User: The target is an AAA+ ATPase domain-containing protein from Bacillota.

Target sequence: MKNIFLTGEVGVGKTTVIQKTLSLLLSAECGGFRTVSTTPITKGAILDVFIEKAWAQTPHDTEHLVGSRLSDGHFTSYTSAFDTIGTSILASCPINAKLIIMDELGLMESDAKKFQTAVMDTLDGSIPVLGVIKPKHSDFLDAIRAHKRSEIFVVTKDNRETLPFVLASMLLRD

Starting minibinder: NKFEEMMRYIEEMKEDADESMKEAMAEFIEEARRIYEEYQRTGDEREFRWKIGKAKFTFIKRIVRLEREEAAQ

This is the structural model for those sequences.
């Protein structure tokens, strides 16, 4: 089993590469999560980050709030949300999932030990992972990169249009 | 639907592709449309999944090979 992780500069198109890979797979049902930065609901925030199921619509409410950038520039992450909702999302994968999405892994979850354990257990599981890992260092992120099954791809403007074909080729087995 | 999403992506990519990749994409698009039209007429999902899977696997490998050849120049 391969765990595929995309990395690269902000805005290079890592999520788009995942979306295009999924469209090439057609019938792949997926589990896992996405984190989405969007217009805030938090008073005083300029940005809120929500955790969503990769396979279904998820409300952008306080239960799913995992981070906020406040107007003073301070960023707050919500460790409890990762440890409860994030862990639950990883555990509640669809019955016939053929792929686990992890878009994205970064520093917000650095203190979320239950969530981190769930991620590492998923990497050891039987379903391949397709994710994004920020070009940041922590014990958690370094452990993901060093995992026996992890394969890292740097997304660039030069490869982002054809990379989905490479990834789909790796995920389609005879 | 997922089939149409895939077709849009490939059509979009074809517009900017070099001639060898354009040829590969055009051939797949034509074959995939024939397979999908047959499925629309018959309703045979098992046959559709088999035929589209075979065509898609061949196509994806061809694109990966062509991309590697272009990179070697």
């Amino acid at each position: 089993m391969k765990n595929i992780f995309l990395t690269g500069e902000v805005g290079v198109g890592k999520t788009t590469v995942i979306q295009k890979t999924l469209s090439l797979l057609l019938s792949a049902e997926c589990g896992g999560f996405r984190t989405v930065s969007t217009t805030p609901i938090t008073k005083g925030a300029i940005l809120d980050v929500f955790i969503e199921k990769a396979w279904a619509q998820t409300p952008h409410d306080t239960e799913h709030l995992v981070g906020s950038r406040l107007s003073d520039g301070h960023f707050t992450s919500y460790t409890s949300a990762f440890d409860t909702i994030g862990t639950s999302i990883l555990a509640s994968c669809p019955i016939n999932a053929k792929l686990i999405i992890m878009d994205e892994l970064g520093l917000m979850e650095s203190d979320a030990k239950k969530f981190q354990t769930a991620v590492m257990d998923t990497l050891d599981g039987s379903i391949p992972v397709l994710g994004v890992i920020k070009p940041k260092h922590s014990d958690f992120l370094d452990a993901i990169r060093a995992h026996k099954r992890s394969e890292i791809f740097v997304v660039t403007k030069d490869n982002r249009e054809t990379l989905p074909f490479v990834l789909a080729s790796m995920l389609l087995r005879d | 639907n997922k089939f149409e999403e895939m077709m849009r992506y490939i059509e979009e990519m074809k517009e900017d592709a070099d001639e060898s990749m354009k040829e590969a994409m055009a051939e797949f698009i034509e074959e995939a449309r024939r397979i999908y039209e047959e499925y629309q007429r018959t309703g045979d999902e098992r046959e559709f999944r088999w035929k589209i899977g075979k065509a898609k696997f061949t196509f994806i490998k061809r694109i990966v090979r062509l991309e590697r050849e272009e990179a070697a120049q």

Everything said here about structure and binding comes from computational predictions, not measurements.

How does the swap V64H, in the binder's third helix, fare?

Reply: V64H scores far below the starting sequence. The binder's V64 rests against the target's F165 and V166, and with histidine there the binder has no reliable predicted placement. A larger, more polar ring probably fits poorly against these hydrophobic side chains. The starting design remains the parent sequence, the best so far and the base for the next mutant.

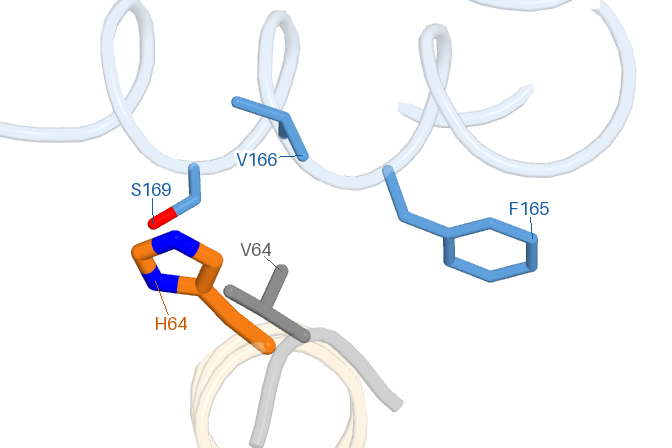
V64H beside target F165, V166 and S169, with the old side chain gray, the new one orange and target residues blue. In every panel, a dashed line is a polar contact in that particular model; some don't hold up in repeat predictions, and the text doesn't count them.

User: What about V64R at the same position?

Reply: V64R is also predicted to impair binding severely. Valine's packing on target F165 and V166 gives way to an uncertain pose. Arginine is long and charged, so both swaps suggest that this spot suits a compact, nonpolar residue. V64 stays.

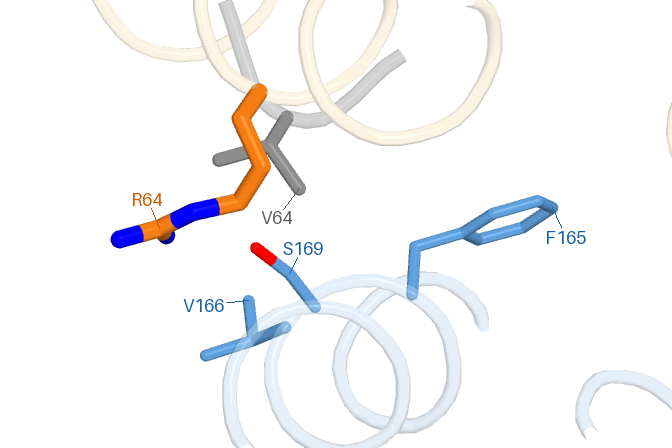
V64R with target F165, V166 and S169.

User: And F3V, in the first helix?

Reply: F3V is a far poorer predicted binder and is dropped. The binder's F3 only grazes target L26, yet the mutant cannot be placed with confidence. So light a contact does not explain the result, though the ring may help hold the binder's own helices together.

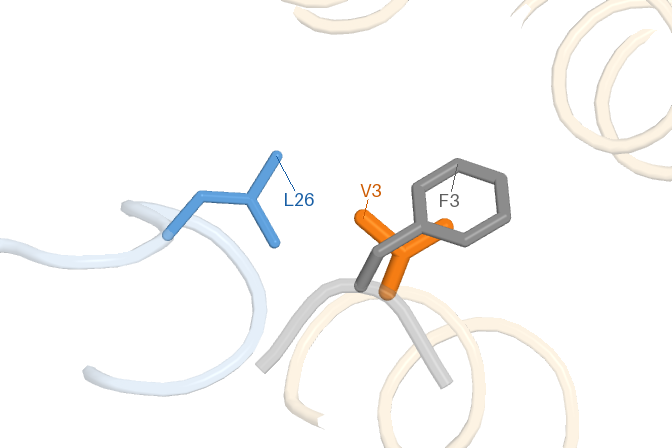
F3V near target L26.

User: What does E67Y do in the third helix?

Reply: E67Y is expected to enhance affinity. The glutamate lies against target T162, while tyrosine keeps that contact and also reaches F165, plausibly because an aromatic ring suits that surface better than a carboxylate. Elsewhere, binder I10 picks up target L24, while binder Y9 loses its hydrogen bond to the target's E161 backbone and its packing on P164 and F165. This mutant becomes the parent sequence.

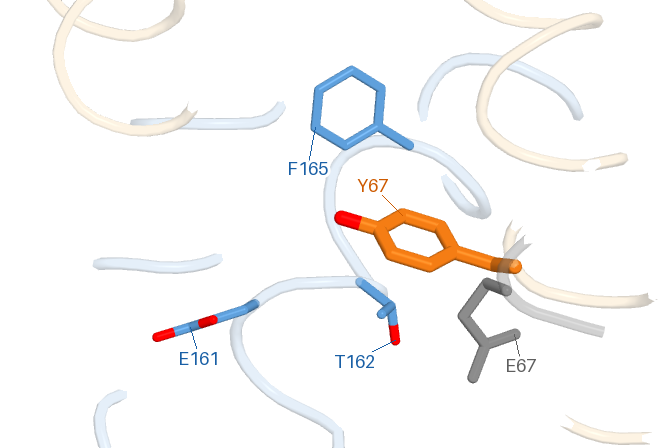
E67Y with target E161, T162 and F165.

User: How does K2P compare with that?

Reply: K2P scores above the parent sequence and is carried forward. At the start of the first helix, lysine brushes target L26 and A28, and proline brushes only L26. A hydrogen bond also appears between binder K61 and target S169. Proline is often comfortable at the beginning of a helix and may steady this one, but its own contacts explain little.

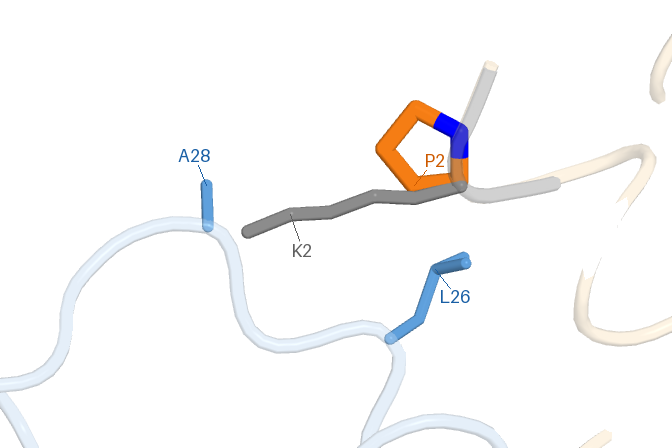
K2P near target L26 and A28.

User: What happens with I10V, further along that helix?

Reply: I10V is inferior by the score, so isoleucine stays. Binder I10 leans on target L24, whereas valine makes no lasting contact with the target. Both are branched and hydrophobic, but with one carbon fewer, valine seems too short to span the gap.

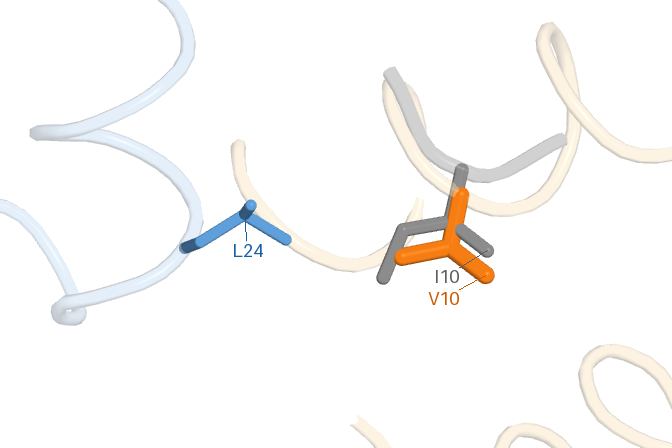
I10V with target L24.

User: And I63M, in the third helix?

Reply: I63M scores about level with the parent sequence, which stays unchanged. Methionine sits against target F165 just as isoleucine does, suggesting that this contact accepts more than one nonpolar shape.

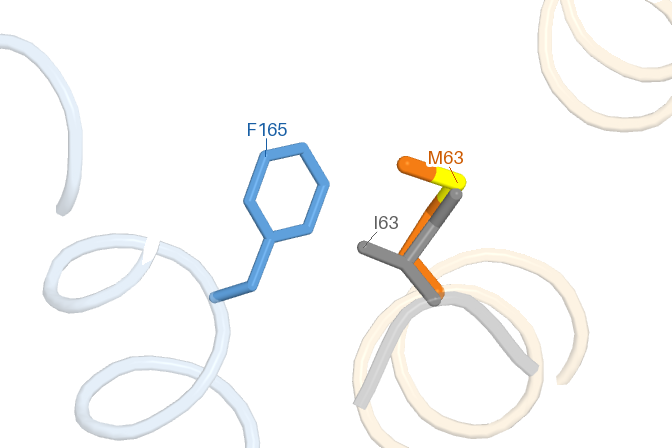
I63M beside target F165.

User: How about I63T?

Reply: I63T is expected to reduce affinity sharply and is set aside. Threonine still touches target F165, though binder F57 loses its contact with target L172. Since methionine is tolerated here, a likely cause is threonine's hydroxyl, which is costly to bury beside a phenyl ring without a hydrogen-bond partner.

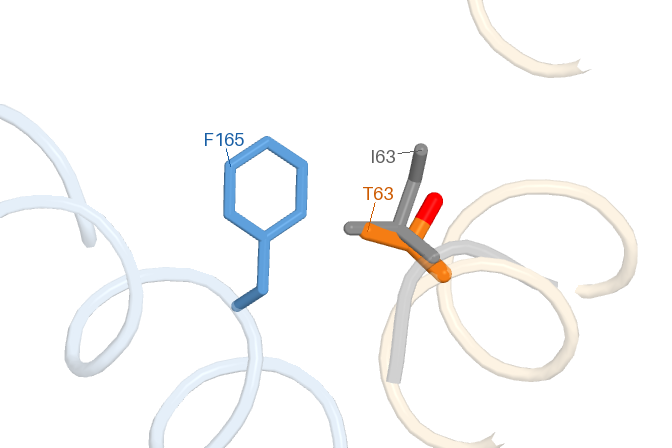
I63T beside target F165.

User: What comes of making F3L and M13F together in the first helix?

Reply: The double mutant scores far below the parent sequence, and neither swap is kept. Binder L3 skims target L26 as F3 does, and binder F13 adds target E161 to methionine's contact with F165. Binder M6 gains target L24, and binder Y9 regains the target's P164 and its hydrogen bond to the E161 backbone. However, binder I10 and I52 come away from target L24 and L26, respectively. Those losses may matter, and F3V casts suspicion on position 3, but this mutant cannot separate the two swaps.

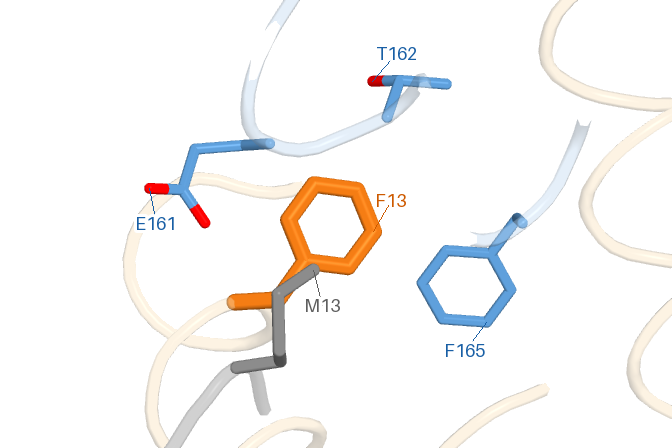
M13F with target E161, T162 and F165.

User: What is the effect of M6N in the same helix?

Reply: M6N is predicted to impair binding greatly, so methionine stays. Asparagine keeps the contacts with target S23 and L26, but the surroundings shift. Binder Y9 moves from target K20 and L24 to Q19 and S23, binder M13 picks up target K20, and binder F59 loses target F165. A short polar amide probably cannot replace methionine against leucine, which may let the helix settle differently.

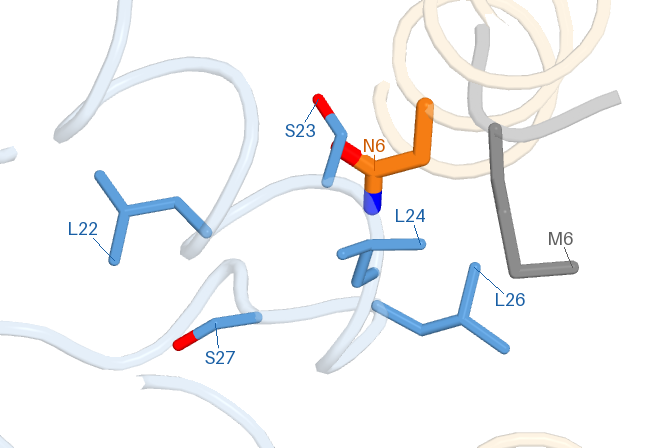
M6N with target L22, S23, L24, L26 and S27.

User: Back at position 10, how does I10E do?

Reply: I10E is a much poorer predicted binder and is discarded. Isoleucine rests on target L24, while the glutamate mutant has no trustworthy placement. A charge is probably unwelcome against that leucine. Together with I10V, this suggests that the position needs both reach and a nonpolar surface.

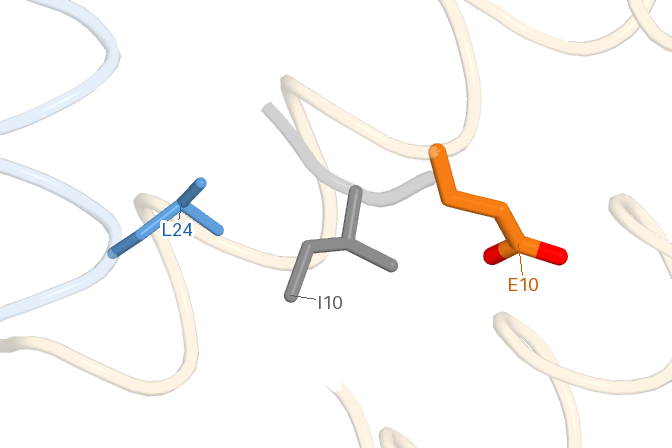
I10E laid onto the parent sequence's pose, with target L24.

User: And M6W?

Reply: By the score, M6W is far inferior and is not kept. Methionine fits against target S23 and L26, but tryptophan leaves no dependable model of the complex. Its rigid rings may be too bulky. Taken with M6N, this suggests a need for a flexible, nonpolar side chain of moderate size.

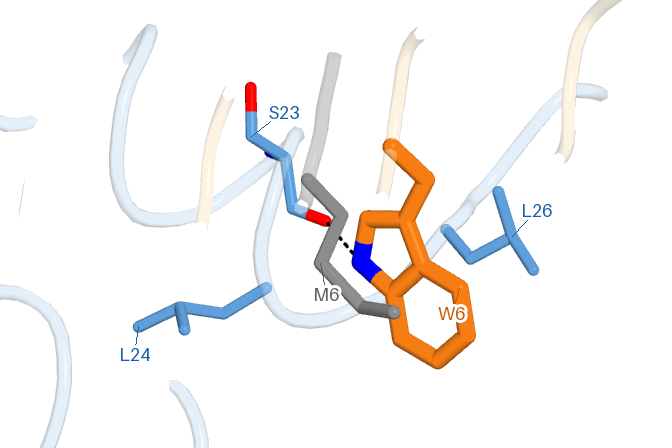
M6W with target S23, L24 and L26.

User: What does M13Y do?

Reply: M13Y is expected to leave affinity about the same, so the parent sequence stands. Methionine touches target F165, while tyrosine also lies against E161 and T162 and forms a hydrogen bond to T162. Binder M6 gains target L24, and binder Y9 recovers target P164 and its bond to the E161 backbone. These extra contacts bring no clear benefit. Tolerance of a ring here hints that F3L is the trouble in the earlier double mutant, though M13F alone is untested.

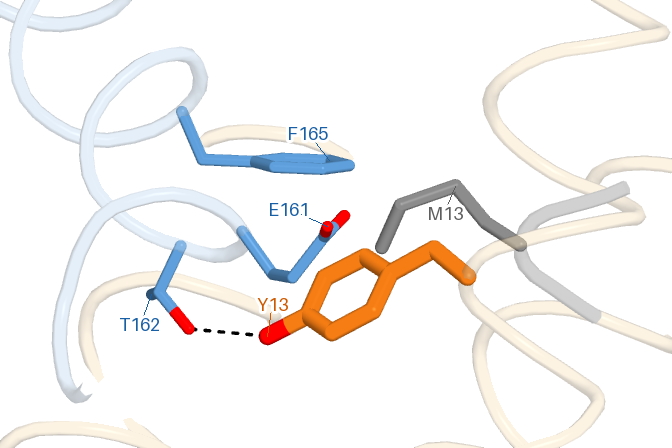
M13Y with target E161, T162 and F165.

User: How about E19P, in the second helix?

Reply: E19P scores on a par with the parent sequence and is not adopted. Neither glutamate nor proline keeps up any contact with the target. The position lies near the start of its helix, which may be why proline is tolerated.

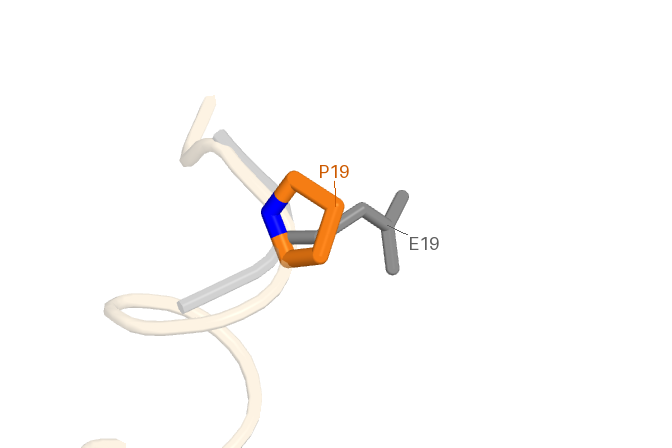
E19P, with no target residue close enough to be drawn.

User: What happens when D16T and I63V are combined?

Reply: The pair is predicted to improve binding, and both swaps enter the parent sequence. Binder position 16, in the first helix, has no persistent target contact as either aspartate or threonine. Binder V63 meets target F165 as isoleucine does. The contacts do not explain the gain, and neither swap can be credited alone. Still, valine is nearly the shape of threonine, which supports the idea that I63T suffers from polarity rather than size.

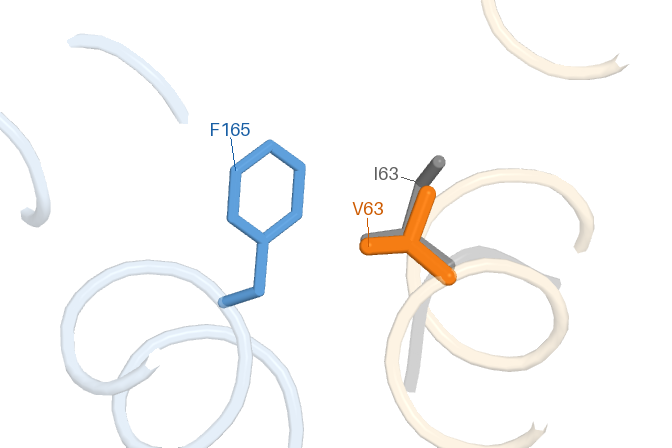
I63V beside target F165.

User: And K56R, in the third helix?

Reply: K56R is superior by the score and is kept. Lysine forms hydrogen bonds to the backbone of target L24 and L25 and lies against L26. Arginine retains only the bond to L24 but reaches target L172. Meanwhile, binder P2 gains target S27, binder E5 forms a hydrogen bond to that serine, and binder M6 gains target L24. The longer side chain may bridge the two target helices and help the binder's first helix settle closer.

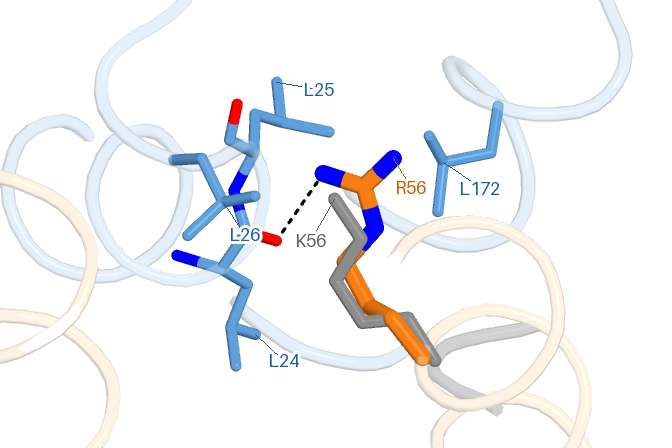
K56R with target L24, L25, L26 and L172.

User: Which design is best overall, and what does this target want from a binder?

Reply: The best design carries K2P, D16T, K56R, I63V and E67Y. It scores far above the start, and its interface is predicted with confidence.

Final sequence: NPFEEMMRYIEEMKETADESMKEAMAEFIEEARRIYEEYQRTGDEREFRWKIGKARFTFIKRVVRLYREEAAQ

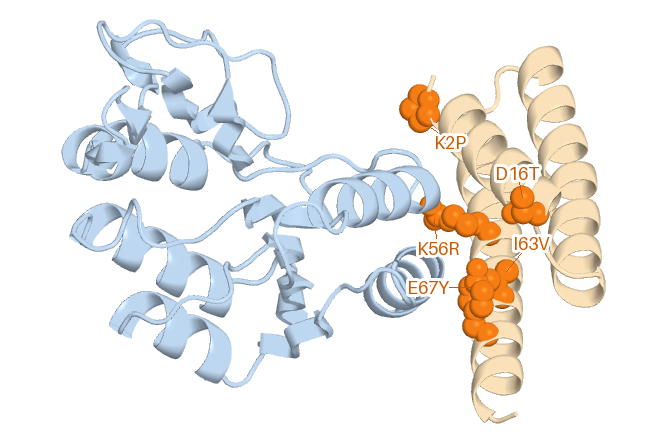
The final complex, with the target pale blue, the binder pale orange and side chains that differ from the start as orange spheres.

The predictions favor nonpolar coverage of two neighboring target patches. One centers on target F165, which is met by binder Y9, F59, I60, V63, V64 and Y67. Here they prefer compact valine at 64, a nonpolar side chain at 63 and tyrosine over glutamate at 67.

The other patch, around target L24 and L26, is covered by binder P2, M6, Y9, I10 and I52. It appears to need a medium-sized hydrophobic residue at 6 and the reach of isoleucine at 10. Arginine is favored at binder position 56, where it links the target's L24 backbone to L172, next to binder F57 on target L172 and R173. Proline at 2 and phenylalanine at 3 are also preferred, perhaps for the binder's own fold.

The predictions argue against polar or charged side chains at binder positions 6, 10, 63 and 64, tryptophan at 6, and shrinking 3 or 10 to valine. Added contacts alone, as with M13Y, do not ensure a better predicted binder.